The target is an MPN domain-containing protein from Gammaproteobacteria, possibly shown here as a single domain of a longer chain. MPN domains form a widespread family that includes enzymes removing ubiquitin from other proteins. Every structure and every verdict on binding below is computed, and nothing has been measured in the laboratory.

The sequence of the target is: MNDSVPLSFSSPSAPYTVTLEATVLSKMVSDCTRAGAHETGGILIGNYSSDGSIALISEITSHPKDSISSSVTFQRGIIGLKELLAARWDEGFHYVGEWHYHPGGSPEPSGPDIHAMRSIATNAKYSCREPILIILGGRPPREVKLSVTVFQANRPSVRLNPFYYL

The binder is a minibinder of 84 residues, and its starting sequence is: SFEKFREVLYDLASDEDKEIAKVALEVLKIMEEFSDNETLAKIFMSGIYNIARKRLEKGELSEKLKSKIEKLIKVFEEILKEDQ

Computed backbone of the complex, before any changes:
Amino acid sequence: MNDSVPLSFSSPSAPYTVTLEATVLSKMVSDCTRAGAHETGGILIGNYSSDGSIALISEITSHPKDSISSSVTFQRGIIGLKELLAARWDEGFHYVGEWHYHPGGSPEPSGPDIHAMRSIATNAKYSCREPILIILGGRPPREVKLSVTVFQANRPSVRLNPFYYL
Amino acid sequence: SFEKFREVLYDLASDEDKEIAKVALEVLKIMEEFSDNETLAKIFMSGIYNIARKRLEKGELSEKLKSKIEKLIKVFEEILKEDQ
């Protein structure tokens, strides 16, 4: 994993501060630029600080080949993910969430996005009770809109904002 | 302004403190790539701003480096005020 500049996102009601490596954000923007008018996405891989107060995102994937995408819809496939997550687990990293791209649109989670994230939060297979969703919108590279949201099974999701004052 | 922030980054990139210089160079590269996107640029700037605040709080800085860090903080905070 790269030692990159950490970018922090927080809210008073969030279970943790989300930290995203700058190179990971740059990769997301580049992937969205290449996708053009099509949605794309993948998973977020990272770990937690020892006291659980920080979730670090250090890696993203591109979409699996069995994913369904269009200008208005993205459903992440599963091909290759089990092997990848097993390998990352051996290195001390795990699944922490999802990312995807709303071409020309709002970065706000859709109803299906919310449903999917809440399903993940209750699914023991993911071992992730508070998954993160990162959505890029707009028209990269010139216009980028971003949302970072943390989901929980039985509580309202929490939108995080960039943190400037540590 | 963004120009003033970039000037401070160049000063930090040439500093003897290798950790800060490396971070400053990374942010400079990213800002050049996304120069037309103010919102994204501010997010990347916030990264080194937060590091600078932590380094200042720790208090293990030469006077020369401390001065550069204080300038970086001041300039970034001015940029944030311009959004009001």
């Amino acid at each position: 994993m790269n030692d990159s500049v950490p970018l922090s996102f927080s809210s008073p009601s969030a279970p943790y501060t989300v930290t995203l490596e700058a190179t990971v954000l740059s990769k997301m923007v580049s992937d969205c630029t290449r996708a053009g008018a099509h949605e794309t996405g993948g998973i977020l891989i990272g770990n937690y600080s020892s006291d659980g107060s920080i979730a670090l995102i250090s890696e993203i994937t591109s979409h699996p080949k069995d994913s369904i995408s269009s200008s208005v819809t993205f459903q992440r496939g599963i091909i290759g993910l089990k092997e990848l997550l097993a390998a990352r687990w051996d290195e001390g990293f795990h699944y922490v969430g999802e990312w995807h791209y709303h071409p020309g649109g709002s970065p706000e989670p859709s109803g299906p996005d919310i449903h999917a994230m809440r399903s993940i939060a209750t699914n023991a297979k993911y071992s992730c009770r508070e998954p993160i969703l990162i959505i890029l919108g707009g028209r990269p590279p010139r216009e980028v809109k971003l949302s970072v949201t943390v989901f929980q099974a039985n509580r309202p999701s929490v939108r995080l904002n960039p943190f400037y004052y540590l | 302004s963004f120009e003033k922030f970039r000037e401070v980054l160049y000063d930090l990139a040439s500093d003897e403190d290798k950790e800060i210089a490396k971070v400053a160079l990374e942010v400079l590269k990213i800002m050049e790539e996304f120069s037309d996107n103010e919102t994204l640029a501010k997010i990347f700037m916030s990264g080194i701003y937060n590091i600078a605040r932590k380094r200042l709080e720790k208090g293990e800085l030469s006077e020369k480096l401390k001065s550069k860090i204080e300038k970086l903080i001041k300039v970034f905070e001015e940029i944030l005020k311009e959004d009001q």

The site on the target combines three kinds of surface. A helix contributes Ala22, Thr23, Leu25, Ser26 and Val29; neighbouring strands add Pro6 to Phe9, Val144 and Leu146; and loops supply Asp3 to Val5, Pro141 to Glu143 and Pro162, next to the helical pair Phe163 and Tyr164. Most of this is nonpolar, with polar groups at the rim. In the starting model, the binder's second helix places Val23, Glu26, Ile30 and Phe34 along the target's helix and the nearby loop. Its third helix covers the centre with Leu40 and Phe44, and reaches Tyr164 with Ser46, Tyr49 and Asn50. Phe76 and Leu80, on the fourth helix, also rest on Tyr164. This starting design serves as the initial reference.

The variant E26D, F34I, I48L is less likely to bind than the reference, by the model. In the reference, Glu26 on helix 2 hydrogen-bonds to the target's Ser4 and to the backbone of Val5, while Phe34 lies against Ser26 and Val29. Asp26 and Ile34 keep no steady contact with the target, and residue 48 touches Val5 only lightly in either form. Asp carries the same charge as Glu on a shorter side chain, which probably explains the lost hydrogen bonds, but the three replacements cannot be separated. The reference stands.

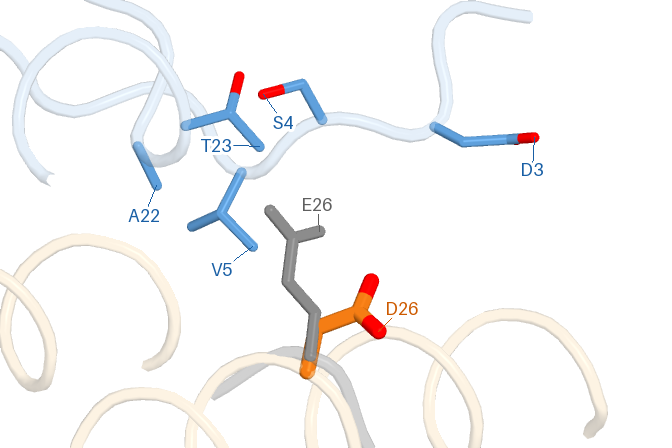
Close-up of E26D, with the old side chain in gray, the new one in orange, and the target's Asp3, Ser4, Val5, Ala22 and Thr23 in blue. These views use one predicted model apiece and draw its polar contacts as dashes; some don't hold up in repeat predictions, and the text doesn't count them.

The next variant carries E26L alone, and it is about as likely to bind as the reference, by the model. Leu26 cannot make the hydrogen bonds of Glu26, but it rests against the target's Asp3, Val5 and Thr23, and the binder's Ile30 gains contact with Ser26. The added nonpolar contact may offset the polar loss. The replacement is not carried forward.

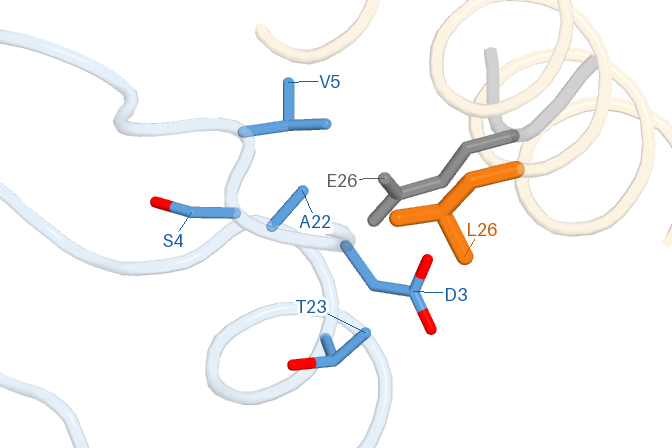
Close-up of E26L beside the target's Asp3, Ser4, Val5, Ala22 and Thr23.

V23I, E57Q and E77P are then made together, and the variant is far less likely to bind, by the model. Val23 touches the target's Val5 in the reference, whereas Glu57 and Glu77 have no steady contact. For the variant, no arrangement on the target is predicted with confidence, so its contacts cannot be read. Proline tends to disrupt helices, and residue 77 lies in helix 4, so E77P is a plausible cause, though not an isolated one. The reference is kept.

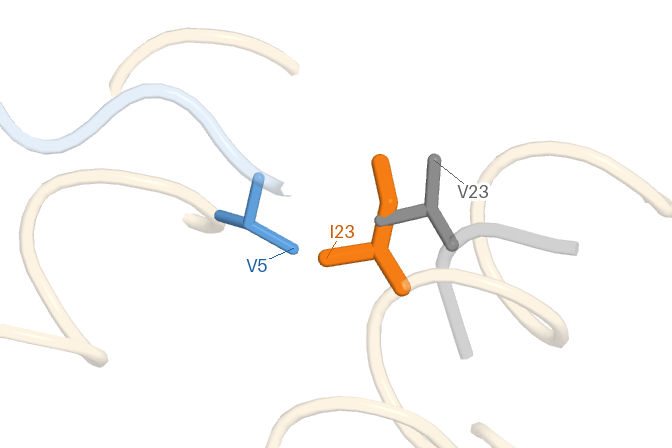
Close-up of V23I beside the target's Val5.

D36N, a single replacement in the loop after helix 2, leaves the variant about as likely to bind, by the model. Asp36 only grazes the target's Arg142, and Asn36 does the same. Asn lacks the negative charge that could favour an arginine, but with so slight a contact the charge seems to matter little. Arg53 of the binder gains a hydrogen bond to the backbone of Leu166, without visible benefit. Asp36 stays in the reference.

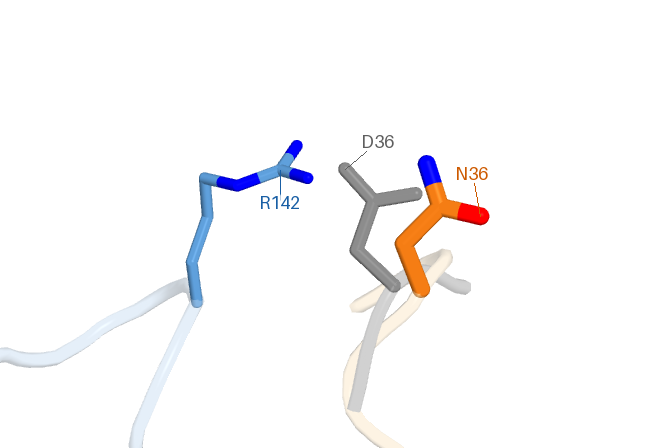
Close-up of D36N beside the target's Arg142.

I30Y, again a single replacement, gives a variant that is more likely to bind, by the model, and it becomes the new reference. Ile30 sits on helix 2 against the target's Ala22. Tyr30 keeps that contact and extends to Ser26, while the binder's Ile43 gains contact with Pro162. The larger aromatic side chain probably covers more of the target's helix.

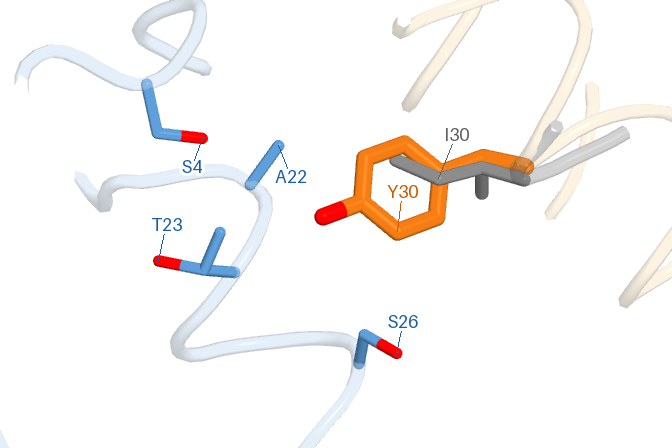
Close-up of I30Y beside the target's Ser4, Ala22, Thr23 and Ser26.

With Tyr30 now in the reference, the variant Y30H, N50F, F76N is far less likely to bind, by the model. His30 retains Ala22 but loses Ser26. Asn50 gives up its hydrogen bonds to the backbone of Phe163 and Tyr165, and Phe50 lies instead against Ser8, Thr17 and Thr19. Asn76 makes only a passing contact with Tyr164, where Phe76 packed firmly, and the contacts of Glu26 with Ser4 vanish, as does its hydrogen bond to Val5. A small polar side chain is a likely poor substitute for Phe beside an aromatic residue, but the blame is shared among three replacements. None is kept.

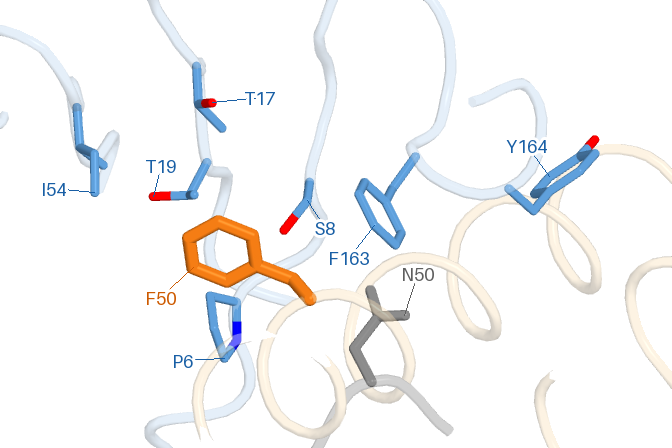
Close-up of N50F beside target residues including Pro6, Ser8, Thr17, Thr19, Phe163 and Tyr164.

V23A, S35A and D36E together yield a variant that is more likely to bind, by the model, and all three enter the reference. The contacts do not explain why. Ala23 touches Val5 less than Val23 did, although Ile51 now reaches Val5. Residue 35 has no steady contact before or after, and Glu36 grazes Arg142 just as Asp36 did. Meanwhile Glu33 loses a hydrogen bond to Ser26, and Phe34 loses its contact with that same residue. No single replacement can be credited.

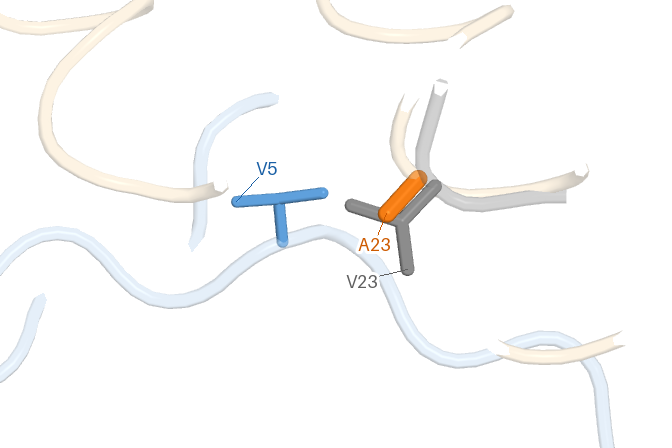
Close-up of V23A beside the target's Val5.

Against this updated reference, the variant I43Y, S46A, R53Y is less likely to bind, by the model. Ile43, on helix 3, packs on the target's Leu7 and Pro162; Tyr43 keeps Pro162, loses Leu7 and adds Phe9, Leu25 and Leu146. Ala46 still meets Tyr164 as Ser46 did, and Tyr53 reaches Tyr165, which Arg53 did not. More contacts therefore accompany a poorer prediction, and the contacts alone do not say why. The reference is unchanged.

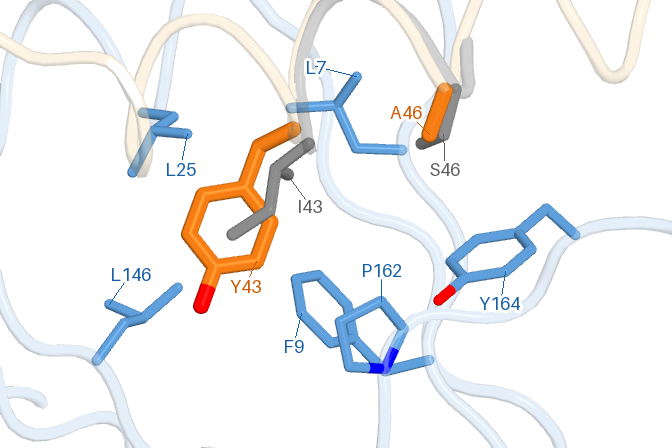
Close-up of I43Y and S46A beside the target's Leu7, Phe9, Leu25, Leu146, Pro162 and Tyr164.

I43Y returns in the variant I20M, I43Y, I51V, which is about as likely to bind as the reference, by the model. Tyr43 again trades Leu7 for a wider set: Phe9, Leu25, Leu146 and Phe163, besides Pro162. Residue 20 has no steady contact in either form, and Val51 holds Val5 as Ile51 did. Asn50 gains a hydrogen bond to the backbone of Pro6, whereas Phe44 loses Leu7 and Ser46 loses Tyr164. These gains and losses may roughly cancel, and the reference remains.

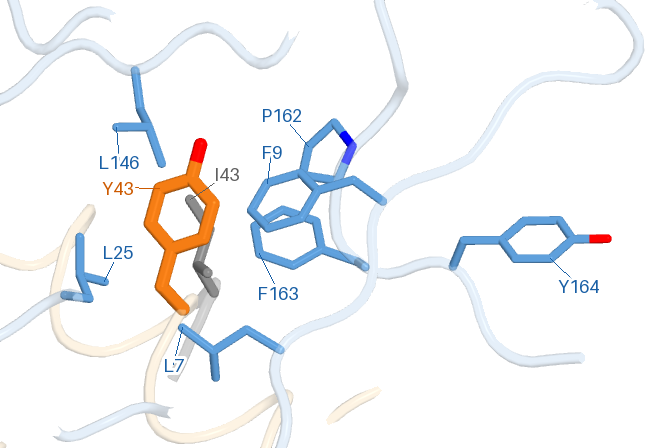
Close-up of I43Y beside the target's Leu7, Phe9, Leu25, Leu146, Pro162, Phe163 and Tyr164.

The variant E26L, F34Y, I43Y is less likely to bind, by the model. Leu26 rests on Val5 and Thr23 but forfeits the hydrogen bonds of Glu26. Tyr34 keeps Val29 and adds a hydrogen bond to Ser26, while Tyr43 meets Leu25, Leu146 and Pro162 in place of Leu7 and Pro162. Leu40 also loses Val144. The loss of polar partners for Ser4 and Val5 may contribute, but the replacements come as a group, and none is retained.

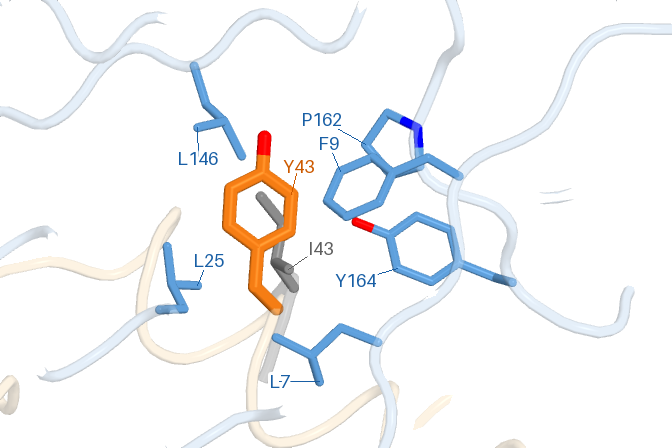
Close-up of I43Y beside the target's Leu7, Phe9, Leu25, Leu146, Pro162 and Tyr164.

I43Y on its own gives a variant that is less likely to bind, by the model. Tyr43 leaves Leu7, stays on Pro162 and picks up Phe9, Leu25 and Leu146, and Phe34 regains Ser26. On contacts alone this looks like an improvement, so they do not account for the result. Ile43 stays in the reference.

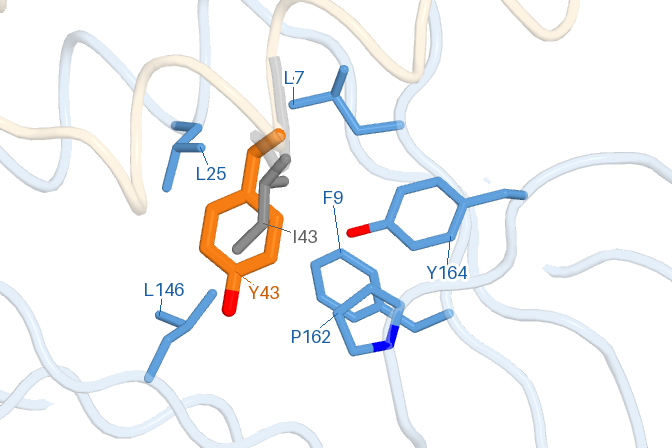
Close-up of I43Y, made alone, beside the target's Leu7, Phe9, Leu25, Leu146, Pro162 and Tyr164.

E36Y, S46W and G47W together make a variant that is far less likely to bind, by the model. The binder now sits differently on the target. Tyr36 loses the light touch on Arg142; Trp46 moves from Tyr164 to Phe9, Leu146 and Pro162; and Trp47, replacing a glycine that only brushes Val5, Pro6 and Leu7, packs on Leu7, Phe9, Pro162 and Tyr164 and hydrogen-bonds to the backbone of Ser8. Two such bulky side chains probably do not fit the earlier arrangement. The reference holds.

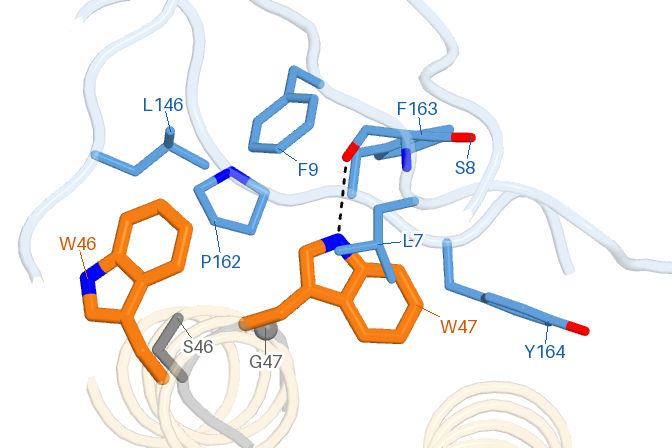
Close-up of S46W and G47W, the old binder laid onto the new pose, beside target residues including Leu7, Phe9, Leu146, Pro162 and Tyr164.

E26L is now made alone in the current reference, and this variant is less likely to bind, by the model. Glu26 hydrogen-bonds to Ser4 and to the backbone of Val5, whereas Leu26 only packs on Val5. In the starting design the same replacement also reached Asp3 and Thr23; here those contacts are absent, so less may compensate for the lost hydrogen bonds. Glu26 is kept.

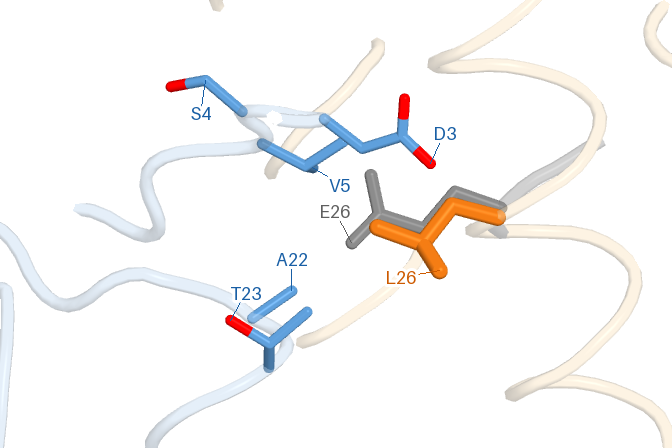
Close-up of E26L in the updated reference, beside the target's Asp3, Ser4, Val5, Ala22 and Thr23.

The variant F34Y, S46Y, F76L is far less likely to bind, by the model. Tyr34 holds Val29 and gains a hydrogen bond to Ser26, and Tyr46 touches Pro162 as well as Tyr164. Leu76, however, has no steady contact, where Phe76 packs on Tyr164, and Ile43 loses Pro162. Losing an aromatic partner for Tyr164 may weigh most, though the three replacements are not separated. The reference does not change.

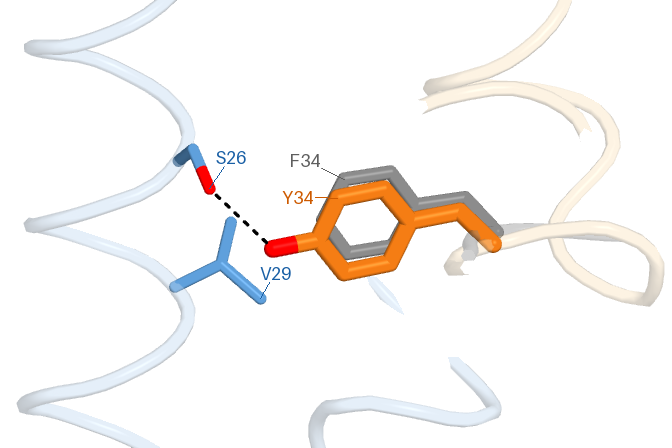
Close-up of F34Y beside the target's Ser26 and Val29.

R53Y, a lone replacement on helix 3, leaves the variant about as likely to bind, by the model. Arg53 has no steady contact, while Tyr53 packs on Tyr165. Val27, Tyr30 and Phe34 also gain contacts, with Val5, Thr23 and Ser26 respectively. The additions bring no predicted benefit, and Arg53 remains.

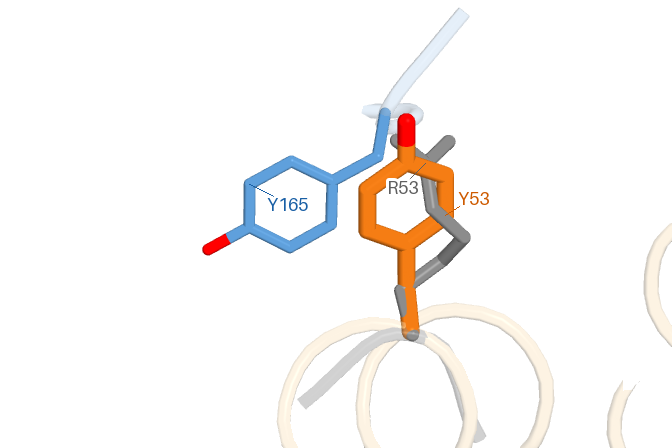
Close-up of R53Y beside the target's Tyr165.

E77K reverses a charge on helix 4, and the variant is about as likely to bind, by the model. Neither Glu77 nor Lys77 has a steady contact with the target, which may be why the change matters so little. Val27 gains contact with Val5, and Tyr49 and Arg53 gain hydrogen bonds to the backbone of Tyr165, again without a better prediction. Glu77 stays.

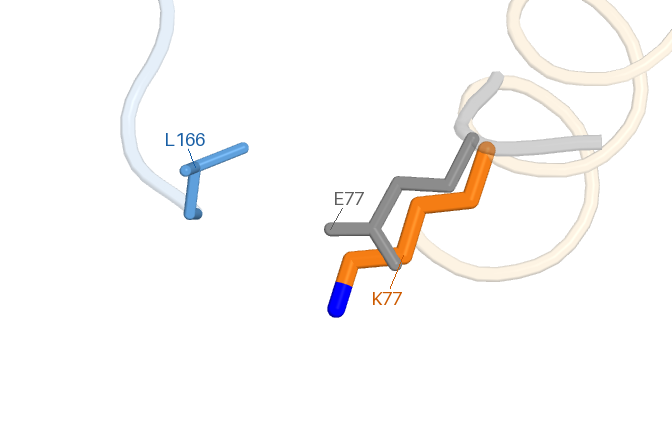
Close-up of E77K beside the target's Leu166.

The best design overall is therefore the reference that carries I30Y, V23A, S35A and D36E, and it is far more likely to bind than the starting design, by the model. Its sequence is: SFEKFREVLYDLASDEDKEIAKAALEVLKYMEEFAENETLAKIFMSGIYNIARKRLEKGELSEKLKSKIEKLIKVFEEILKEDQ

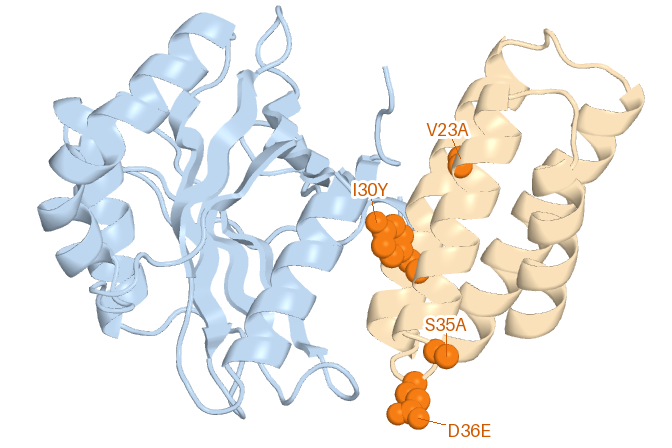
The whole final complex, with the target in pale blue, the binder in pale orange, and the side chains that differ from the start as orange spheres.

The predictions favor a binder that matches a largely nonpolar surface and keeps a few polar contacts at its edge. Against the target's helix, position 30 favors a large aromatic side chain: Tyr over Ile is the one gain traced to a single replacement. Position 26 favors Glu, whose length and charge suit Ser4 and the backbone of Val5; Leu is tolerated in the starting design but not in the later one, and Asp appears only in a weaker combination. In the centre, Leu40 and Phe44 supply nonpolar contact throughout, though neither is tested by replacement. Position 43 favors Ile, since Tyr is worse alone and at best neutral in company.

Around Tyr164, an aromatic residue at position 76 appears valuable, as both variants without it fall sharply, although other replacements accompany each. Bulky residues at positions 46 and 47 are best avoided, with the same reservation, and so is proline within helix 4. Small changes at position 36 are tolerated, and positions 53 and 77 accept the single replacements tried without gain. Above all, extra contacts are not a reliable sign of stronger predicted binding here: several variants gain them and fare no better, or worse.